Mutating a nanobody against the regulatory protein RecX

The starting design is a 116-residue nanobody (VHH): QVQLVESGGGLVQPRGSLRLSCAASGFTISTATMSWYRQAPGKEREMVSTIIGFDGATNYSDSVKGRFTISRDNAKNTVYLHMNSLKPEDTAVYYCNAEYWRGDPWGQGTQVTVSS

Its target is RecX, or possibly one domain of it: MEDHQLSKSLQSIGKSCFVKNFELFSDAAISDLDAMQFLMDDQGYEQTGARTRVREGRRIIESGRAKDALKIIADARLEDSTLADKAYRLSL

This is the structural model for those sequences.
């Protein structure tokens, strides 16, 4: 995955969503359908939005770019201090 | 039901050693990010150490680097904190925290007291 593809994927997901749901996206035992359903039920996403986020979040991880994405998010200093701290911890 | 149970705290002399355990149930730690935090009376809770489920990478606060080691046993679904060269300033309640796909539960804590 090239740098411009990583940027586009991260824009499609949203920085907060990627960090908040990192464990969901990185757990291969959870099906795409179950991951989508969780985003819809727990976080209020519409079906299309949930599908895009699962697909793109998992693409970043499966392409070996997870640490690069997490570093970009950590450097962005999210306003939610819990997510900002999590991005920092995961990027190390 | 999701639960984290810390154990292994106690009273120890300076320069002593202690091993804390955090047994998890209701989820699998191998895909979670597991952390130890501590809180001394009158102070804010602070991160001590983290082990990331995704890649097994470990991180330590500057105050414990070189003295503490985090590890996990996925077969026992348990995280450990090996504490060496203990100091009075390490006295605190130590908490286990997990970040897994459905939540971020906390344990009830275990007291570590390092007497002079």
């Amino acid at each position: 995955m090239e740098d411009h593809q990583l940027s586009k994927s991260l824009q499609s997901i949203g920085k907060s969503c990627f960090v908040k749901n990192f464990e969901l996206f990185s757990d291969a035992a959870i099906s795409d359908l179950d991951a989508m359903q969780f985003l819809m039920d727990d976080q209020g996403y519409e079906q299309t939005g949930a599908r895009t986020r699962v697909r793109e979040g998992r693409r970043i991880i499966e392409s070996g770019r997870a640490k690069d994405a997490l570093k970009i998010i950590a450097d962005a200093r999210l306003e939610d201090s819990t997510l900002a701290d999590k991005a920092y911890r995961l990027s190390l | 039901q999701v639960q984290l149970v810390e154990s292994g705290g106690g009273l120890v002399q300076p320069r002593g050693s202690l091993r804390l355990s955090c047994a998890a149930s209701g989820f699998t730690i191998s895909t979670a990010t597991m952390s130890w935090y501590r809180q001394a009376p009158g102070k804010e809770r602070e991160m001590v150490s983290t082990i990331i489920g995704f890649d097994g990478a470990t991180n330590y606060s500057d105050s414990v680097k070189g003295r503490f080691t985090i590890s996990r046993d996925n077969a026992k679904n348990t995280v450990y904190l090996h504490m060496n060269s203990l100091k009075p300033e390490d006295t605190a309640v130590y908490y286990c925290n997990a970040e897994y796909w459905r939540g971020d539960p906390w344990g009830q804590g275990t007291q570590v007291t390092v007497s002079s």

All structures and binding outcomes here are computed, not measured. Residues are numbered sequentially along each chain, not by an antibody scheme.

The nanobody sits on a mostly helical surface, using all three binding loops. In CDR1, Thr31 hydrogen-bonds to target Asp27, and Thr33 touches target Leu90. In CDR2, Ile52 also meets that leucine, Phe54 lies against target Phe22 and Ala66, Asp55 forms a salt bridge with target Lys67, and Asn59 rests on target Leu92. In CDR3, Glu99 touches target Lys86 and pairs with target Arg89, while Trp101 covers the target's Glu23, Leu24, Ile30 and Phe38. Each round mutates the best design so far, called the parent.

1. The predicted effect of T50Q + F54I on binding is unfavorable. Binder Thr50 has no steady contact, and Gln50 only grazes target Arg89. Binder Ile54 keeps target Phe22 and trades Ala66 for Ile61. Losing the aromatic ring may matter, but the two mutations cannot be separated.

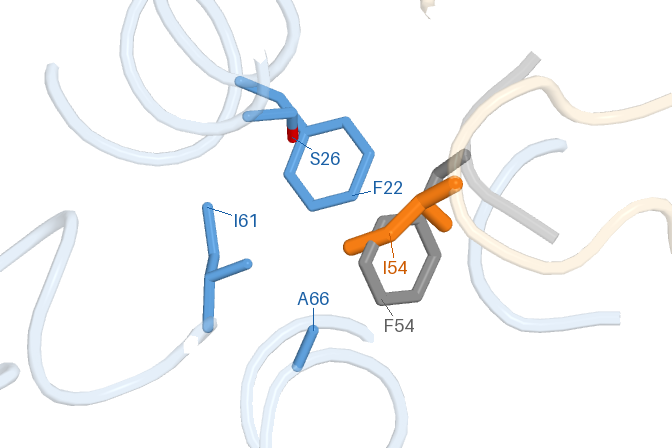
F54I beside target Phe22, Ser26, Ile61 and Ala66, with the old side chain gray, the new one orange and target residues blue. These views use one predicted model apiece and draw its polar contacts as dashes; only those that persist from model to model count as bonds in the text.

2. Against the parent, T33I + S35Y + N59D loses on predicted affinity. Binder Ile33 still meets target Leu90, and Tyr35 gains a hydrogen bond to target Arg89, but Asp59 nearly loses target Leu92. Binder Glu99 gains a salt bridge to target Lys86 while approaching target Glu23, a possible source of repulsion.

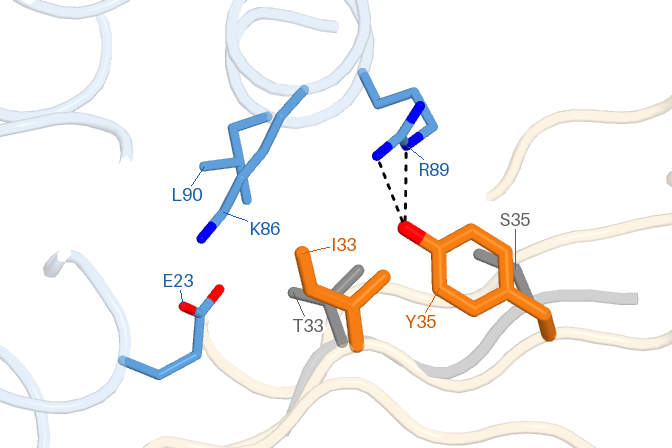
T33I + S35Y with target Glu23, Lys86, Arg89 and Leu90.

3. With I52M + E99V in the binder, predicted affinity falls. Valine cannot keep binder Glu99's salt bridge to target Arg89, and methionine reshapes the side chain facing target Leu90. No reliable pose emerges, so neither explanation can be checked.

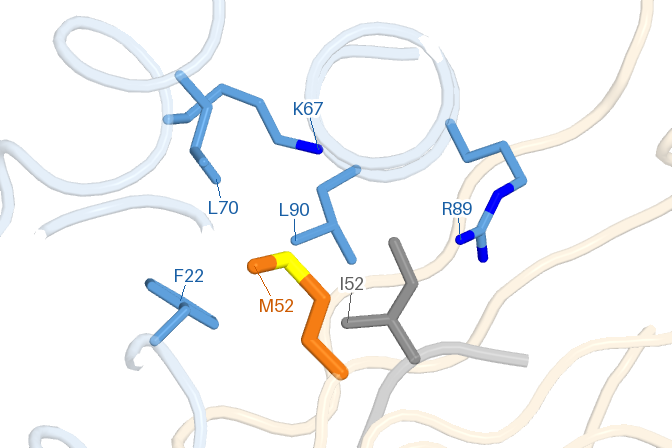
I52M among target Phe22, Lys67, Leu70, Arg89 and Leu90.

4. The modelled interface of R102F is worse than the parent's. Binder Phe102 settles against target Phe38, which the arginine only brushes. Other contacts form too, but binder Asp55 loses its salt bridge and Trp101 leaves target Glu23, losses that may outweigh the gains.

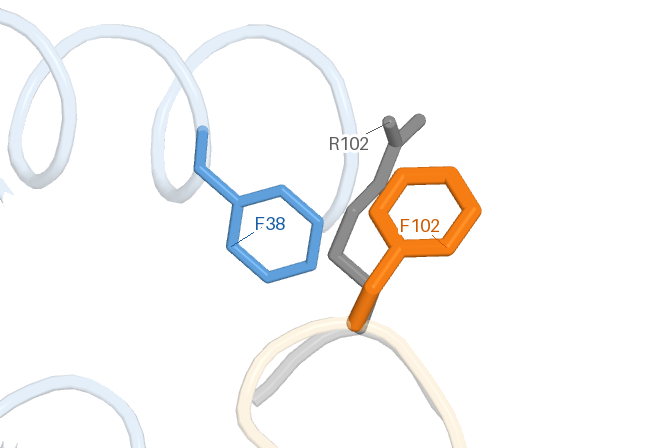
R102F next to target Phe38.

5. The computed effect of T31Y + I52F + Y100H on binding is strongly unfavorable. Large rings replace the compact binder side chains facing target Asp27 and Leu90, while position 100 has little contact to lose. Crowding is plausible, but the variant cannot be placed with confidence.

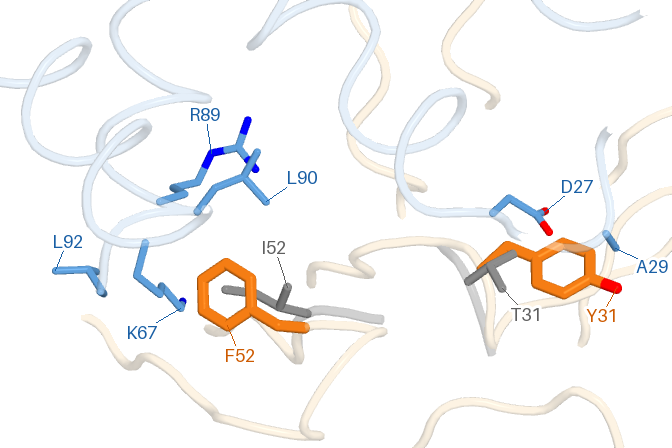
T31Y + I52F laid onto the parent's pose, near target Asp27, Lys67, Arg89 and Leu90.

6. T33D + D55Y + W101N loses heavily to the parent on predicted affinity. The mutations put a charge beside target Leu90, remove the partner of target Lys67, and take the binder's broad indole off a largely hydrophobic patch. Any could hurt, and the new pose is too uncertain to say which.

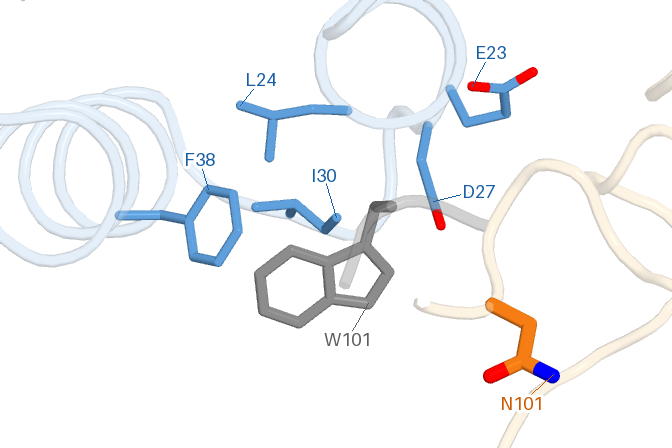
W101N laid onto the parent's pose, with target Glu23, Leu24, Ile30 and Phe38.

7. When T31Y + I52Y enters the binder, expected affinity falls. Binder Tyr31 touches target Ser26 and Asp27 but lacks threonine's hydrogen bond. Binder Tyr52 keeps target Leu90 and bonds to the backbone of Arg89, yet binder Thr33 and Asn59 lose their leucine contacts. The rings may gain contact at their neighbors' expense.

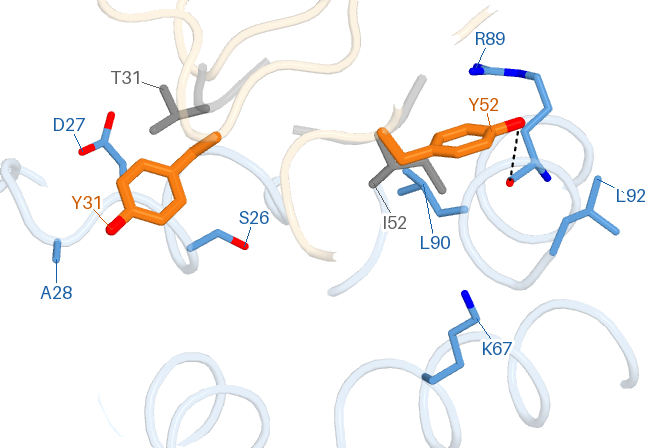
T31Y + I52Y with target Ser26, Asp27, Arg89, Leu90 and Leu92.

8. The modelled interface of S35N + F54Q + E99Y is better than the parent's, and all three mutations are carried forward. Binder Asn35 hydrogen-bonds to target Arg89, which serine hardly reaches, and framework Tyr37 and Met47 close against that arginine. Binder Gln54 keeps target Phe22 and trades Ala66 for Ser26 and Ile61. Binder Tyr99 lies on target Glu23 and Lys86, and binder Thr33 bonds to that glutamate. The salt bridges from binder positions 55 and 99 both disappear, suggesting that packing and hydrogen bonds can replace them.

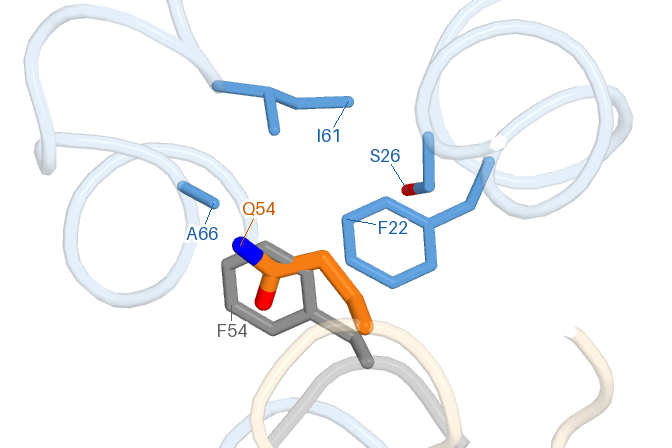
F54Q with target Phe22, Ser26, Ile61 and Ala66.

9. The predicted effect of T50L + Y99W on binding is favorable, making this the new parent. Binder Leu50 lies against target Arg89, replacing a hydrogen bond from Thr50. Binder Trp99 leaves target Glu23 and spans Lys86, Arg89 and Leu90. Binder Thr31 and Asn35 also lose hydrogen bonds. Lysine and arginine have long hydrocarbon stems, and covering them may repay these losses.

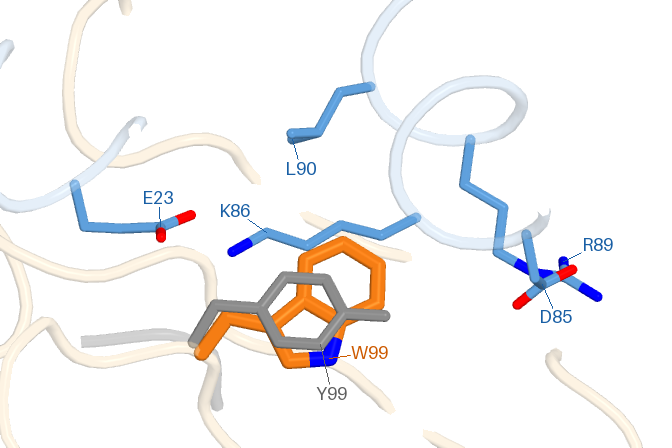
Y99W with target Glu23, Asp85, Lys86, Arg89 and Leu90.

10. Against this parent, L50T + Y100R loses on computed affinity. Binder Thr50 scarcely reaches target Arg89, and Arg100, like the tyrosine before it, only skims target Glu23. Binder Arg102 gains contact with target Phe38, apparently too little to make up for the leucine.

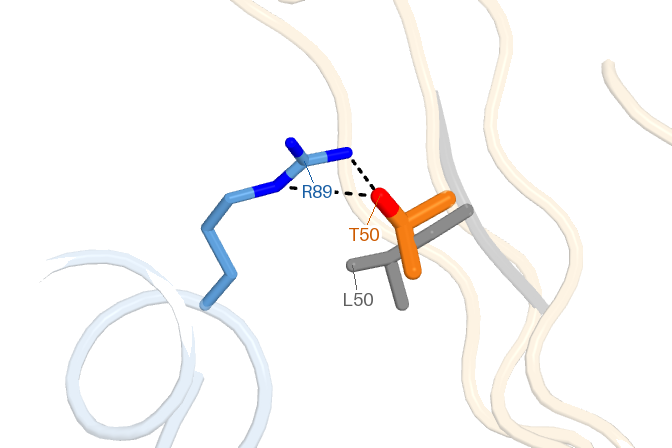
L50T beside target Arg89.

11. With Q54H + Y100K in place, predicted affinity falls. Binder Gln54 touches only target Ser26 in this parent, and His54 adds target Phe22 and Ile61. Binder Lys100 forms no salt bridge with target Glu23. Binder Thr33 and Trp101 lose target Leu90 and Glu23 respectively, but the contacts do not clearly explain the result.

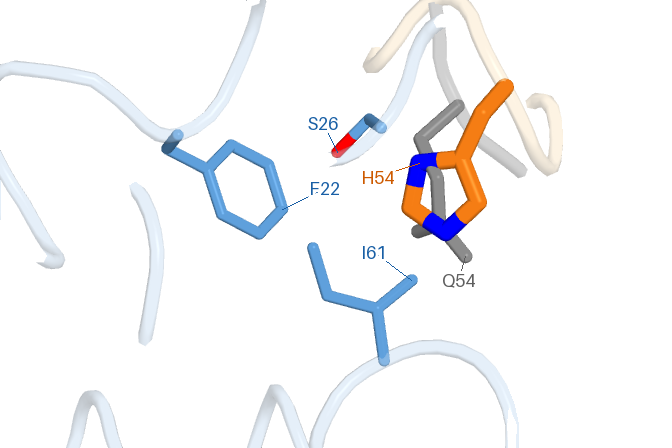
Q54H with target Phe22, Ser26 and Ile61.

12. The modelled interface of G53A is better than the parent's, and the mutation is kept. Binder Ala53 just brushes target Glu23, where glycine has no steady contact, and neighboring Ile52 gains target Phe22. The two contacts lost in round 11 vanish here too, so they seem dispensable. Alanine restricts the backbone and may steady CDR2.

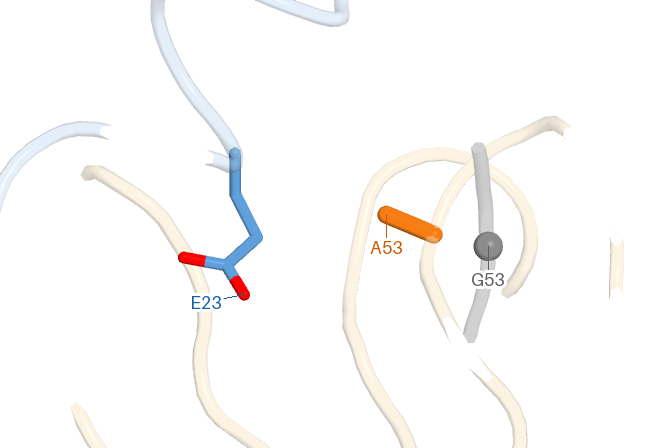
G53A near target Glu23.

13. The computed effect of N59I + W99D on binding is strongly unfavorable. Binder Ile59 touches target Leu90 and Leu92 but loses asparagine's hydrogen bond to the backbone of target Arg89. Binder Asp99 forms a salt bridge with that arginine, yet gives up target Leu90 and sits near the like charge of target Glu23. The pose shifts, and the new ion pair appears poor compensation.

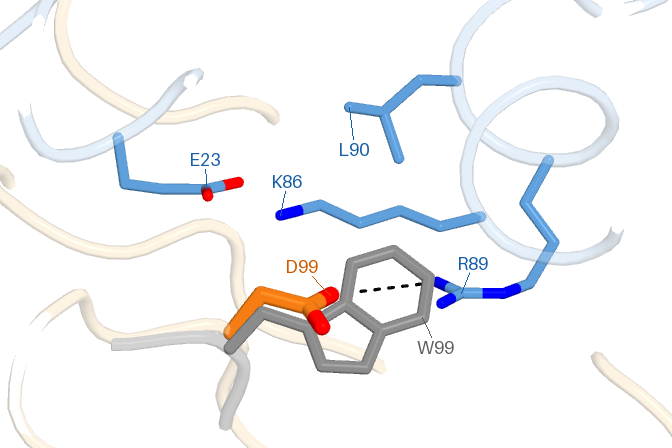
W99D with target Glu23, Lys86, Arg89 and Leu90.

14. T31N + T33D + L50Y loses to the parent on predicted affinity by a wide margin. Binder Asn31 lets go of target Asp27, and Asp33 pairs with target Arg89 in place of threonine's bond to target Glu23. Binder Tyr50 still meets the arginine. The pose shifts and binder Met47 and Ile52 lose their packing, which may outweigh the new polar contacts.

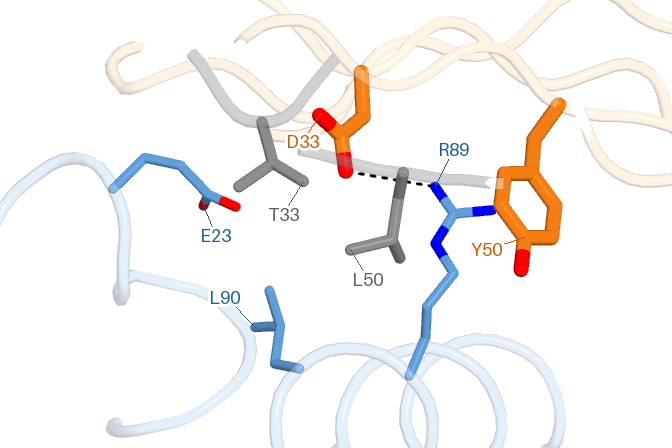
T33D + L50Y with target Glu23, Arg89 and Leu90.

15. When L50A + I52L + N59D enters the binder, expected affinity falls sharply. Binder Ala50 still touches target Arg89, though with a smaller side chain. Binder Leu52 keeps target Leu90 but loses Phe22, while binder Asp59 and Thr33 lose the hydrogen bonds made at their positions. Several losses probably add up.

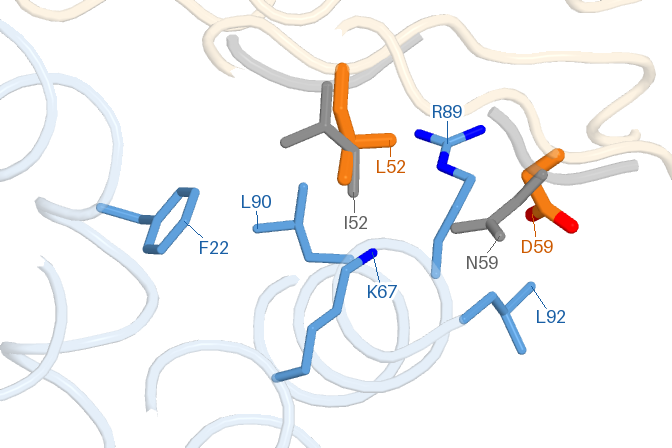
I52L + N59D with target Phe22, Lys67, Arg89, Leu90 and Leu92.

16. The modelled interface of T31E + I52D is far worse than the parent's. Binder Glu31 brings a negative charge up to target Asp27, and Asp52 hardly reaches target Phe22 and Leu90, which isoleucine bridges. Repulsion and lost hydrophobic contact are both plausible causes.

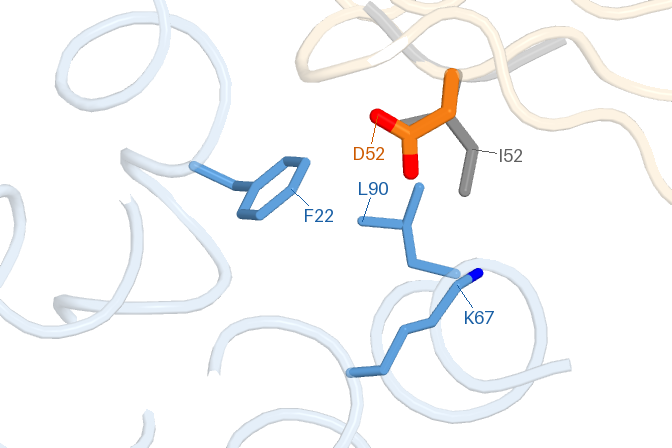
I52D with target Phe22, Lys67 and Leu90.

17. The predicted effect of L50T alone is strongly unfavorable. Binder Thr50 hydrogen-bonds to target Arg89 instead of lying against it. Although some packing appears elsewhere, binder Thr33 and Asn59 lose their hydrogen bonds and Ile52 loses target Phe22. This isolates the value of Leu50, which seems to support the surrounding interface.

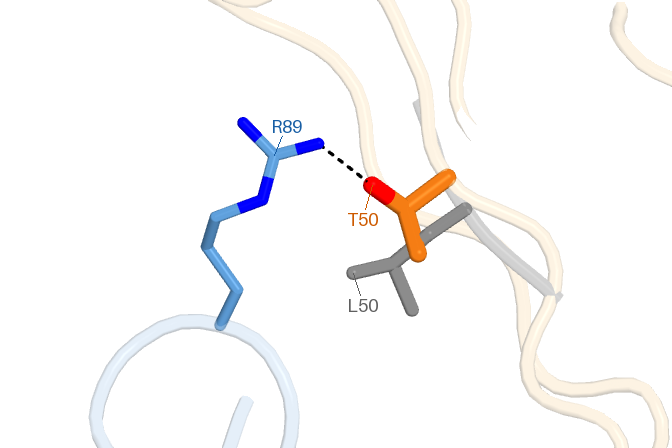
L50T with target Arg89.

The best design comes from round 12 and is predicted to bind far better than the start, with a confidently modelled interface. It carries S35N + T50L + G53A + F54Q + E99W: QVQLVESGGGLVQPRGSLRLSCAASGFTISTATMNWYRQAPGKEREMVSLIIAQDGATNYSDSVKGRFTISRDNAKNTVYLHMNSLKPEDTAVYYCNAWYWRGDPWGQGTQVTVSS

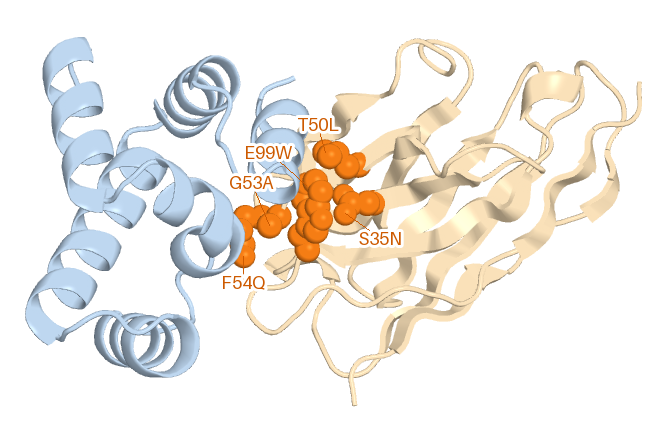
The final complex, with RecX pale blue, the nanobody pale orange and side chains that differ from the start as orange spheres.

The predictions favor covering the target's Lys86, Arg89 and Leu90 with nonpolar side chains: tryptophan at binder position 99, leucine at 50 and methionine at 47. They also favor alanine at binder position 53, beside an Ile52 that bridges target Phe22 and Leu90. Binder Trp101 stays over target Leu24, Ile30 and Phe38. Neutral polar binder residues complete the interface: Thr31 on target Asp27, Gln54 on target Ser26, and Thr33 and Asn59 hydrogen-bonded to target Glu23 and the Arg89 backbone respectively. Of these choices, only Leu50 and Ala53 are tested singly.

The predictions disfavor variants with acidic residues at binder positions 31, 33, 52 or 59, aspartate at 99, or aromatic rings at 31 and 52, though all are tried only in combinations. They also argue against giving up packing around target Arg89 merely to offer it a hydrogen bond or a salt bridge.